# A nanobody against a DUF7674 protein from Chitinophaga arvensicola

The surface this nanobody covers on its target, a DUF7674 domain-containing protein from Chitinophaga arvensicola, is a helical patch rich in aromatic and aliphatic side chains, bordered by loops that carry charged residues. Every structure and outcome described here comes from computational prediction rather than measurement.

Target sequence: MPFHKRDIEAPDFSVHEMMGLLLDAVVKAHQQTDHARLTQYYAFAAWCLRQRDKKLWNAAGVSFYEHLGNYEETRSALHLWVDKDVYLQISSLLERMMEPSAFKILDNTFLAKT

Starting nanobody: QVQLAESGGGLVQAGGSLRLSCAASGRTDPIYIMGWFRQAPGKERDFVAGIIWLVGITYYADSVKGRFTITRDNYKNTLYLQMDSLKPEDTAVYYCKGVMYSGVTGGTYKVWGQGTLVTVSS

Backbone model:
């Protein structure tokens, strides 16, 4: 998927802001060990990534998935909450943001999944 | 396409409260985001509040945070805006906006309501 850094359009609902709010909510849910909310939030992010609307799947990539490497809570849990098919679509975003050795460990974890 | 219809606007004294409603009707296309915008006389249309429909996460403009509450009734496909501690500066036409998913095009589309006037007198 040819992701682009934040698209800025005429005044409208910002899908990038929405995905940033989702990220904040996910980090908080991890801190609280709120698995019900985590299930709901990660499912929503995956749904956004799968839509035909480029603005939506791009925002899911660059404003949500790309930043999952920035927090210990999300980085350590990625293999539990992000499906392999989703990971394969967004792994290049994580690679750009993460230390190379940390990314290699993460990538090997996903490649080992069946 | 989905149609949006606002109601609940009117005249209210400063410090008062008002509840706006926005009913989504027509096609049963899934609601993705809904929210409220407002336009005061001579000003641009400004964001007020939004809700990510499927997950219920809400967000607000700084000028209304703590005074306004956005909610939704998923069963009725209806969006609400509870406006408390109203100020004359809140006087505007309030618009409902939705982002819907179209199974026909496989993408999203945007819909505006017609607006409802809120007047806050000092």

Numbering runs sequentially along each chain and follows no antibody scheme. Each trial mutates the reference, the best design so far, and is compared with it.

## The helical face

Trial 1 makes V55L in CDR2, where the binder's valine rests against Gln40, Tyr41 and Phe44 of the target. The prediction marks V55L as strongly affinity-reducing. Leucine keeps both aromatic contacts but loses Gln40, suggesting that the longer side chain sits poorly in these surroundings.

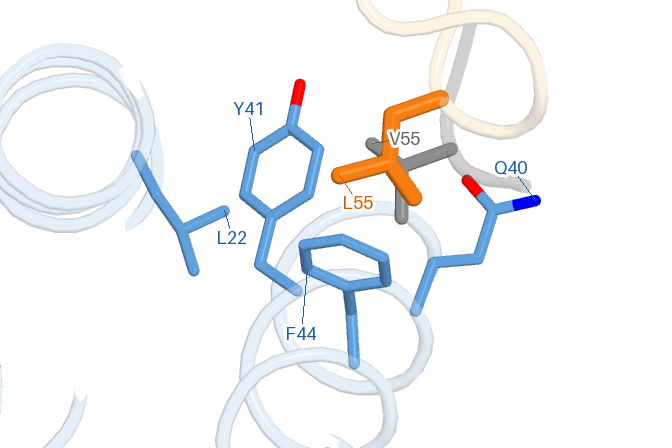
V55L beside target Gln40, Tyr41 and Phe44, with the old side chain in gray, the new one in orange and target residues in blue. The close-ups each come from a single predicted structure, whose polar contacts are dashed; the text counts only contacts that most of the models share.

Trial 2, Y32F, removes the hydroxyl from a CDR1 tyrosine that touches target Phe44, Trp47, Cys48 and Leu56. What Y32F does to predicted binding is leave it about as it is, so the tyrosine stays. Phenylalanine holds the same contacts and adds target Met18, so the hydroxyl probably contributes little.

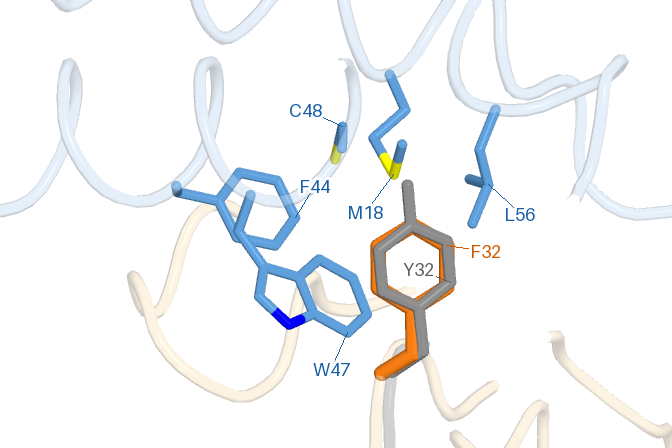
Y32F among target Met18, Phe44, Trp47, Cys48 and Leu56.

Trial 3, Y59S, shortens a CDR2 residue lying against target Leu21. Here Y59S lowers predicted binding. Serine hydrogen-bonds to target Glu17, and binder Thr108 picks up target Leu56, but these gains apparently fail to replace the ring's packing against Leu21.

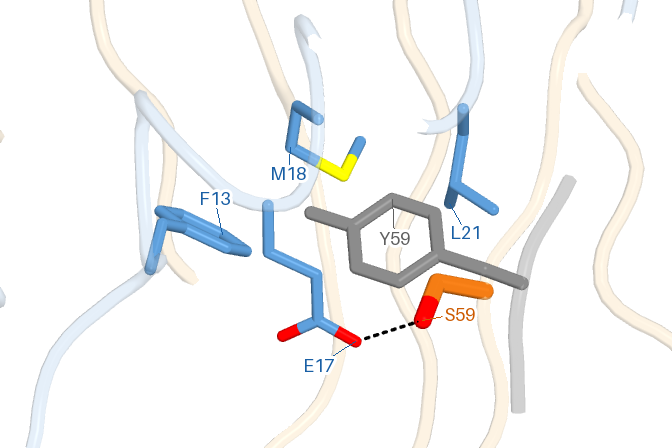
Y59S near target Glu17 and Leu21.

Trial 4, Y32D, returns to the tyrosine seated among target Phe44, Trp47, Cys48 and Leu56. The call for Y32D is that predicted binding is sharply down. The complex cannot be modelled reliably, but burying a carboxylate among nonpolar residues is a plausible cost.

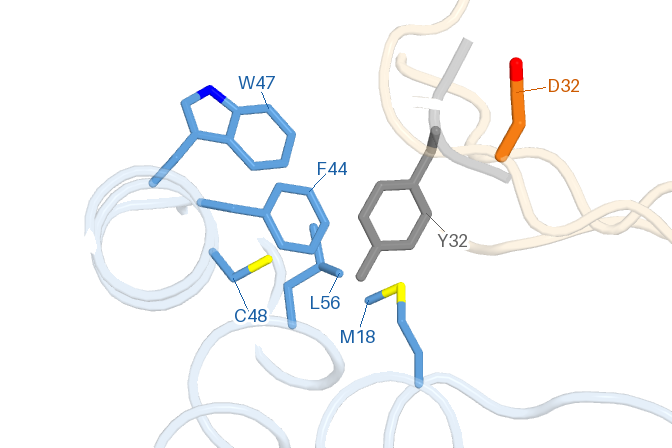
Y32D with target Phe44, Trp47, Cys48 and Leu56.

## The target's loops

For trial 5, consider V55L+G106E+T108D. Binder Val55 touches target Gln40, Tyr41 and Phe44, while in CDR3 Gly106 shares a backbone hydrogen bond with target Arg52 and Thr108 hydrogen-bonds to target Asp53. Relative to the reference, predicted affinity is greatly lowered. No dependable binding geometry emerges. V55L is costly alone, so the effect of the acidic residues cannot be read from this result.

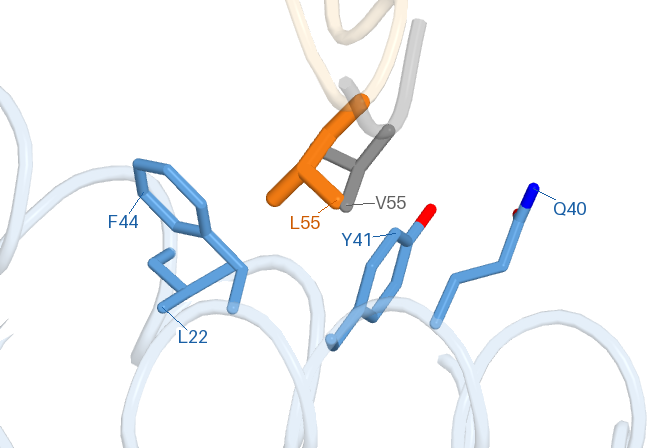
V55L beside target Leu22, Gln40, Tyr41 and Phe44.

Trial 6, I33R, replaces a CDR1 isoleucine that contacts target Phe13 and Met18. With I33R, the binder is expected to bind much less readily. Arginine keeps those contacts and adds a salt bridge to target Asp12 and a hydrogen bond to the Phe13 backbone. However, binder Phe37 and Lys97 lose Phe13, and binder Tyr32 loses target Trp47. The new polar bonds seem to come at the expense of the surrounding packing.

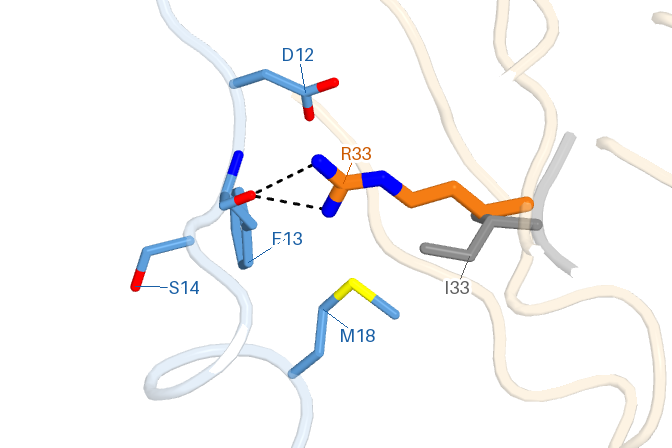
I33R with target Asp12, Phe13 and Met18.

Trial 7, G35T, adds a side chain to a CDR1 glycine that only grazes target Phe13. G35T is computed to be strongly affinity-reducing. The nanobody's placement becomes uncertain, so contacts offer no explanation, though there may be no room for a branched residue here.

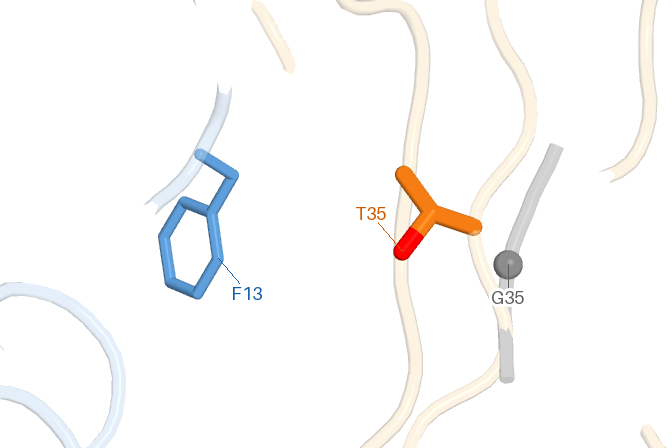
G35T beside target Phe13.

Trial 8, K110E, reverses the charge of a CDR3 lysine that lies against target Asp12 and forms a salt bridge with it. What K110E does to modelled binding is weaken it. Glutamate finds no stable partner, and binder Lys97 also loses its salt bridge to Asp12, although framework Phe47 gains packing and a backbone hydrogen bond there. The lost charge pairing is the likely cause.

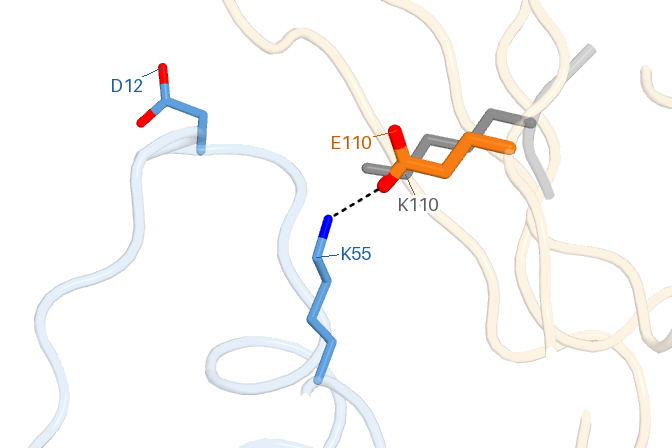
K110E with target Asp12 and Lys55.

## Around target Tyr41, Phe44 and Trp47

Trial 9, V55H, puts an imidazole where the binder's valine meets target Gln40, Tyr41 and Phe44. Here V55H greatly lowers predicted binding. There is no trustworthy model of the contacts, but a flat, polar ring may suit this spot less well than an aliphatic group.

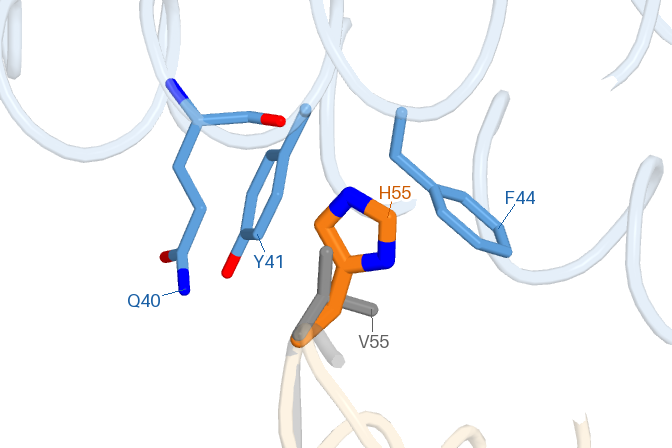
V55H, laid onto the earlier design's pose, beside target Gln40, Tyr41 and Phe44.

Trial 10, I57M, changes a CDR2 isoleucine that touches target Leu22 and Tyr41. The call for I57M is that computed binding is far down. The binding mode is left unresolved. Since both residues are hydrophobic, isoleucine's stiffer, branched shape may be what matters.

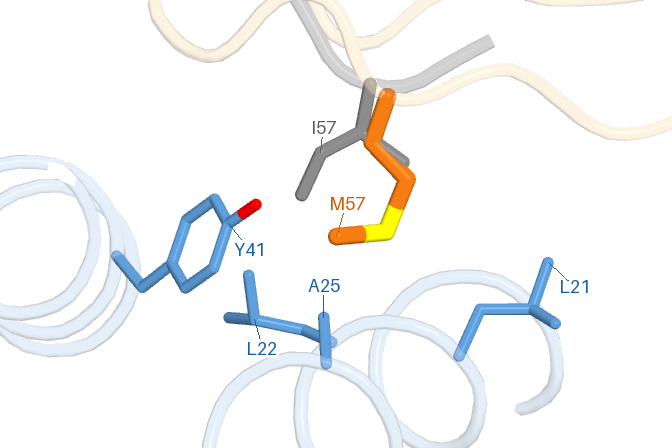
I57M near target Leu21, Leu22, Ala25 and Tyr41.

For trial 11, consider Y32W+V55Q+Y101R. Binder Tyr32 sits in the patch around target Trp47, Val55 meets target Gln40, Tyr41 and Phe44, and CDR3 Tyr101 lies against target Trp47 and Gln51. Relative to the reference, expected affinity is much lower. The variant cannot be placed with confidence, and added bulk, polarity or charge could each be responsible.

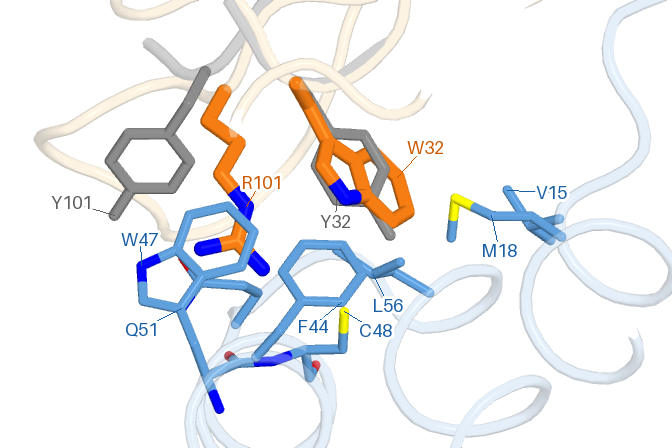
Y32W+Y101R, laid onto the earlier design's pose, with target Phe44, Trp47, Gln51 and Leu56.

Trial 12 makes Y32L+L54Q+V55L. Binder Tyr32 touches target Phe44, Trp47, Cys48 and Leu56. In CDR2, Leu54 contacts target Phe44 and makes a backbone hydrogen bond to Gln40, and Val55 touches both of these and Tyr41. With these mutations, the binder is predicted to bind far more readily, and it becomes the reference.

Leu32 retains only Trp47 and Leu56, Gln54 keeps Phe44 without the hydrogen bond, and Leu55 reaches Gln40, Tyr41 and Phe44. Binder Tyr101 gains target Leu56, while binder Ile57 loses target Leu22. Because V55L alone is strongly unfavorable, its effect appears to depend on its neighbors. Perhaps a smaller residue at 32 lets CDR2 settle differently around Phe44, but no single mutation can take the credit.

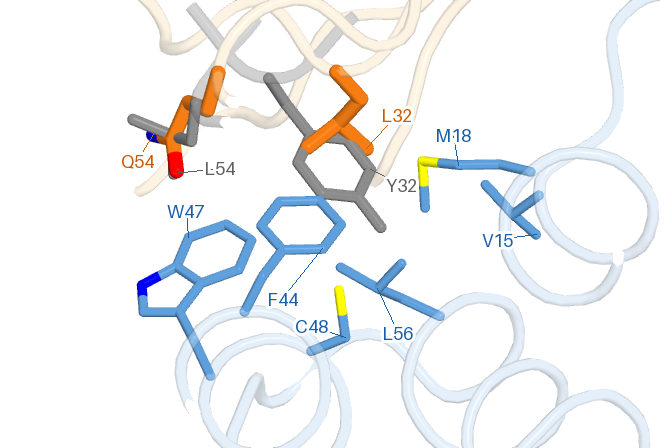
Y32L+L54Q with target Phe44, Trp47, Cys48 and Leu56.

## From the helices to target Arg52 and Asp53

Trial 13 adds I52Y+G107Y+K110V to this new reference. CDR2 Ile52 contacts target Met18 and Phe44, CDR3 Gly107 brushes target Asp53, and Lys110 now hydrogen-bonds to the backbone of target Phe13. The prediction marks this combination as strongly affinity-reducing. Tyr52 trades Phe44 for target Leu21, Tyr107 lies against target Arg52 and Asp53, and Val110 has no lasting contact. Although CDR3 gains hydrogen bonds, binder Leu55, Ile57 and Tyr59 lose target Phe44, Tyr41 and Leu21, respectively. Displacement of CDR2 is a plausible reason, though the mutations are not tested separately.

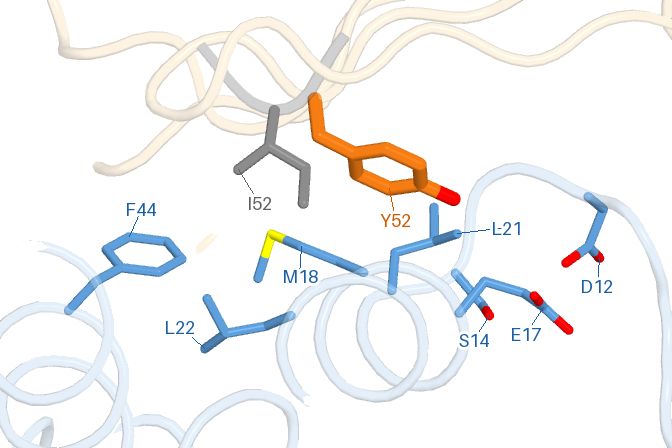
I52Y among target Met18, Leu21 and Phe44.

Trial 14 makes L32F+Y59W+G106K. Binder Leu32 touches target Trp47 and Leu56, Tyr59 rests on target Leu21, and the Gly106 backbone now pairs with that of target Asp53. What these mutations do to predicted binding is weaken it greatly. Phe32 keeps leucine's partners, Trp59 adds target Phe13 and Glu17, and binder Ile57 regains target Leu22. Lys106, however, only skims target Arg52 and Asp53. The lost backbone bond may contribute, but the contacts do not clearly explain so large a drop.

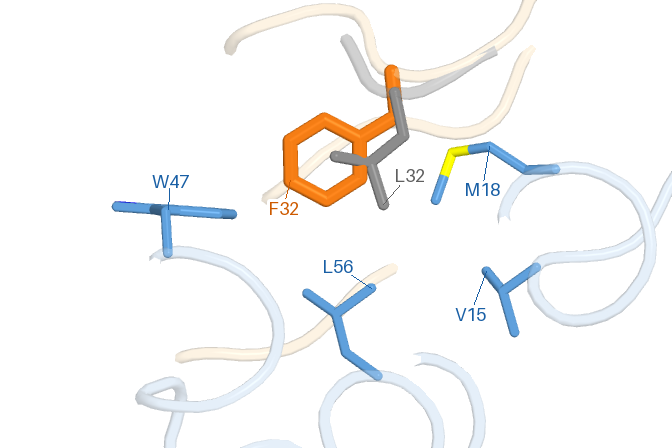
L32F beside target Trp47 and Leu56.

Trial 15, G103E+G106E+T108D, makes CDR3 more acidic. Gly103 has no persistent target contact, while Gly106 and Thr108 make backbone hydrogen bonds with target Asp53. Here the mutations keep predicted binding about steady, and they are not carried forward. Glu103 remains unengaged, while Glu106 and Asp108 form salt bridges with target Arg52 and Lys55, respectively. Those gains may be offset by the lost backbone bond at 106 and by repulsion between Asp108 and Asp53.

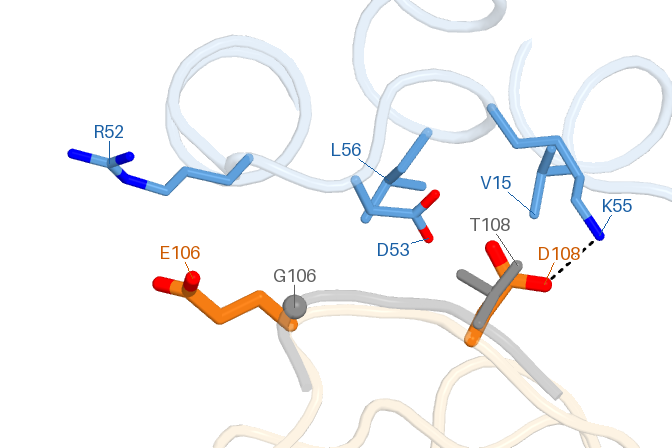
G106E+T108D near target Arg52, Asp53 and Lys55.

## Around target Phe13

Trial 16, V99I, lengthens a CDR3 valine that lies against target Phe13. The call for V99I is that predicted binding is up, and the mutation is kept. Isoleucine holds Phe13 and reaches target Ser14. Binder Phe47 now touches target Asp12, Tyr59 hydrogen-bonds to the Asp12 backbone, and Thr108 meets target Leu56. The extra carbon probably fills spare room and helps the target's loop settle against the nanobody.

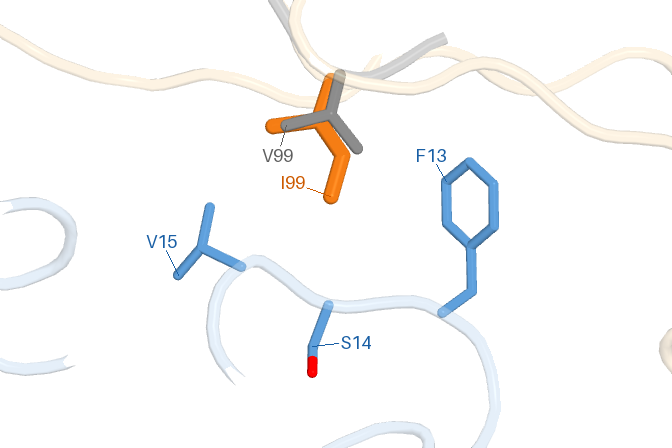
V99I beside target Phe13, Ser14 and Val15.

## The whole interface

The best design carries Y32L+L54Q+V55L+V99I. It is predicted to bind far better than the starting nanobody, and its interface is modelled with confidence.

Final sequence: QVQLAESGGGLVQAGGSLRLSCAASGRTDPILIMGWFRQAPGKERDFVAGIIWQLGITYYADSVKGRFTITRDNYKNTLYLQMDSLKPEDTAVYYCKGIMYSGVTGGTYKVWGQGTLVTVSS

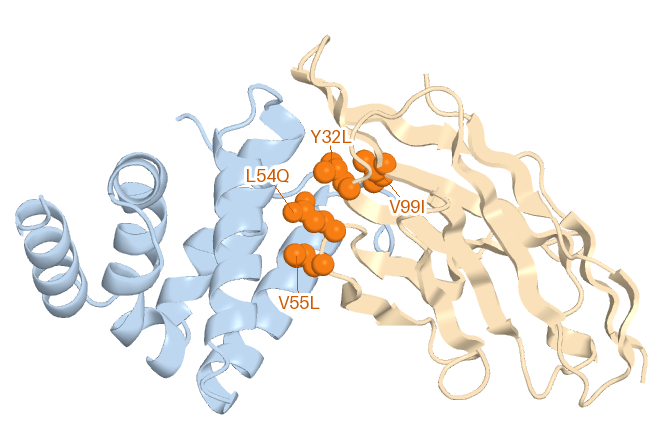
The final complex, with the target in pale blue, the binder in pale orange and the side chains that differ from the start as orange spheres.

The predictions favor a binder that surrounds target Phe13 with closely fitted side chains: Ile33, Phe37, Phe47, Lys97 and Ile99, with glycine left at 35. Against the helices they favor isoleucine at binder positions 52 and 57, tyrosine at 59 and 101, and Leu32, Gln54 and Leu55 taken together. At the edge, binder Gly106 and Thr108 hold target Asp53 through backbone hydrogen bonds.

They disfavor aspartate at binder position 32, arginine at 33, threonine at 35, methionine at 57, serine at 59 and glutamate at 110, as well as histidine or a lone change to leucine at 55. Variants with new salt bridges bring no predicted gain, so this surface appears to want well-fitted hydrophobic packing above all, with neighboring positions judged together.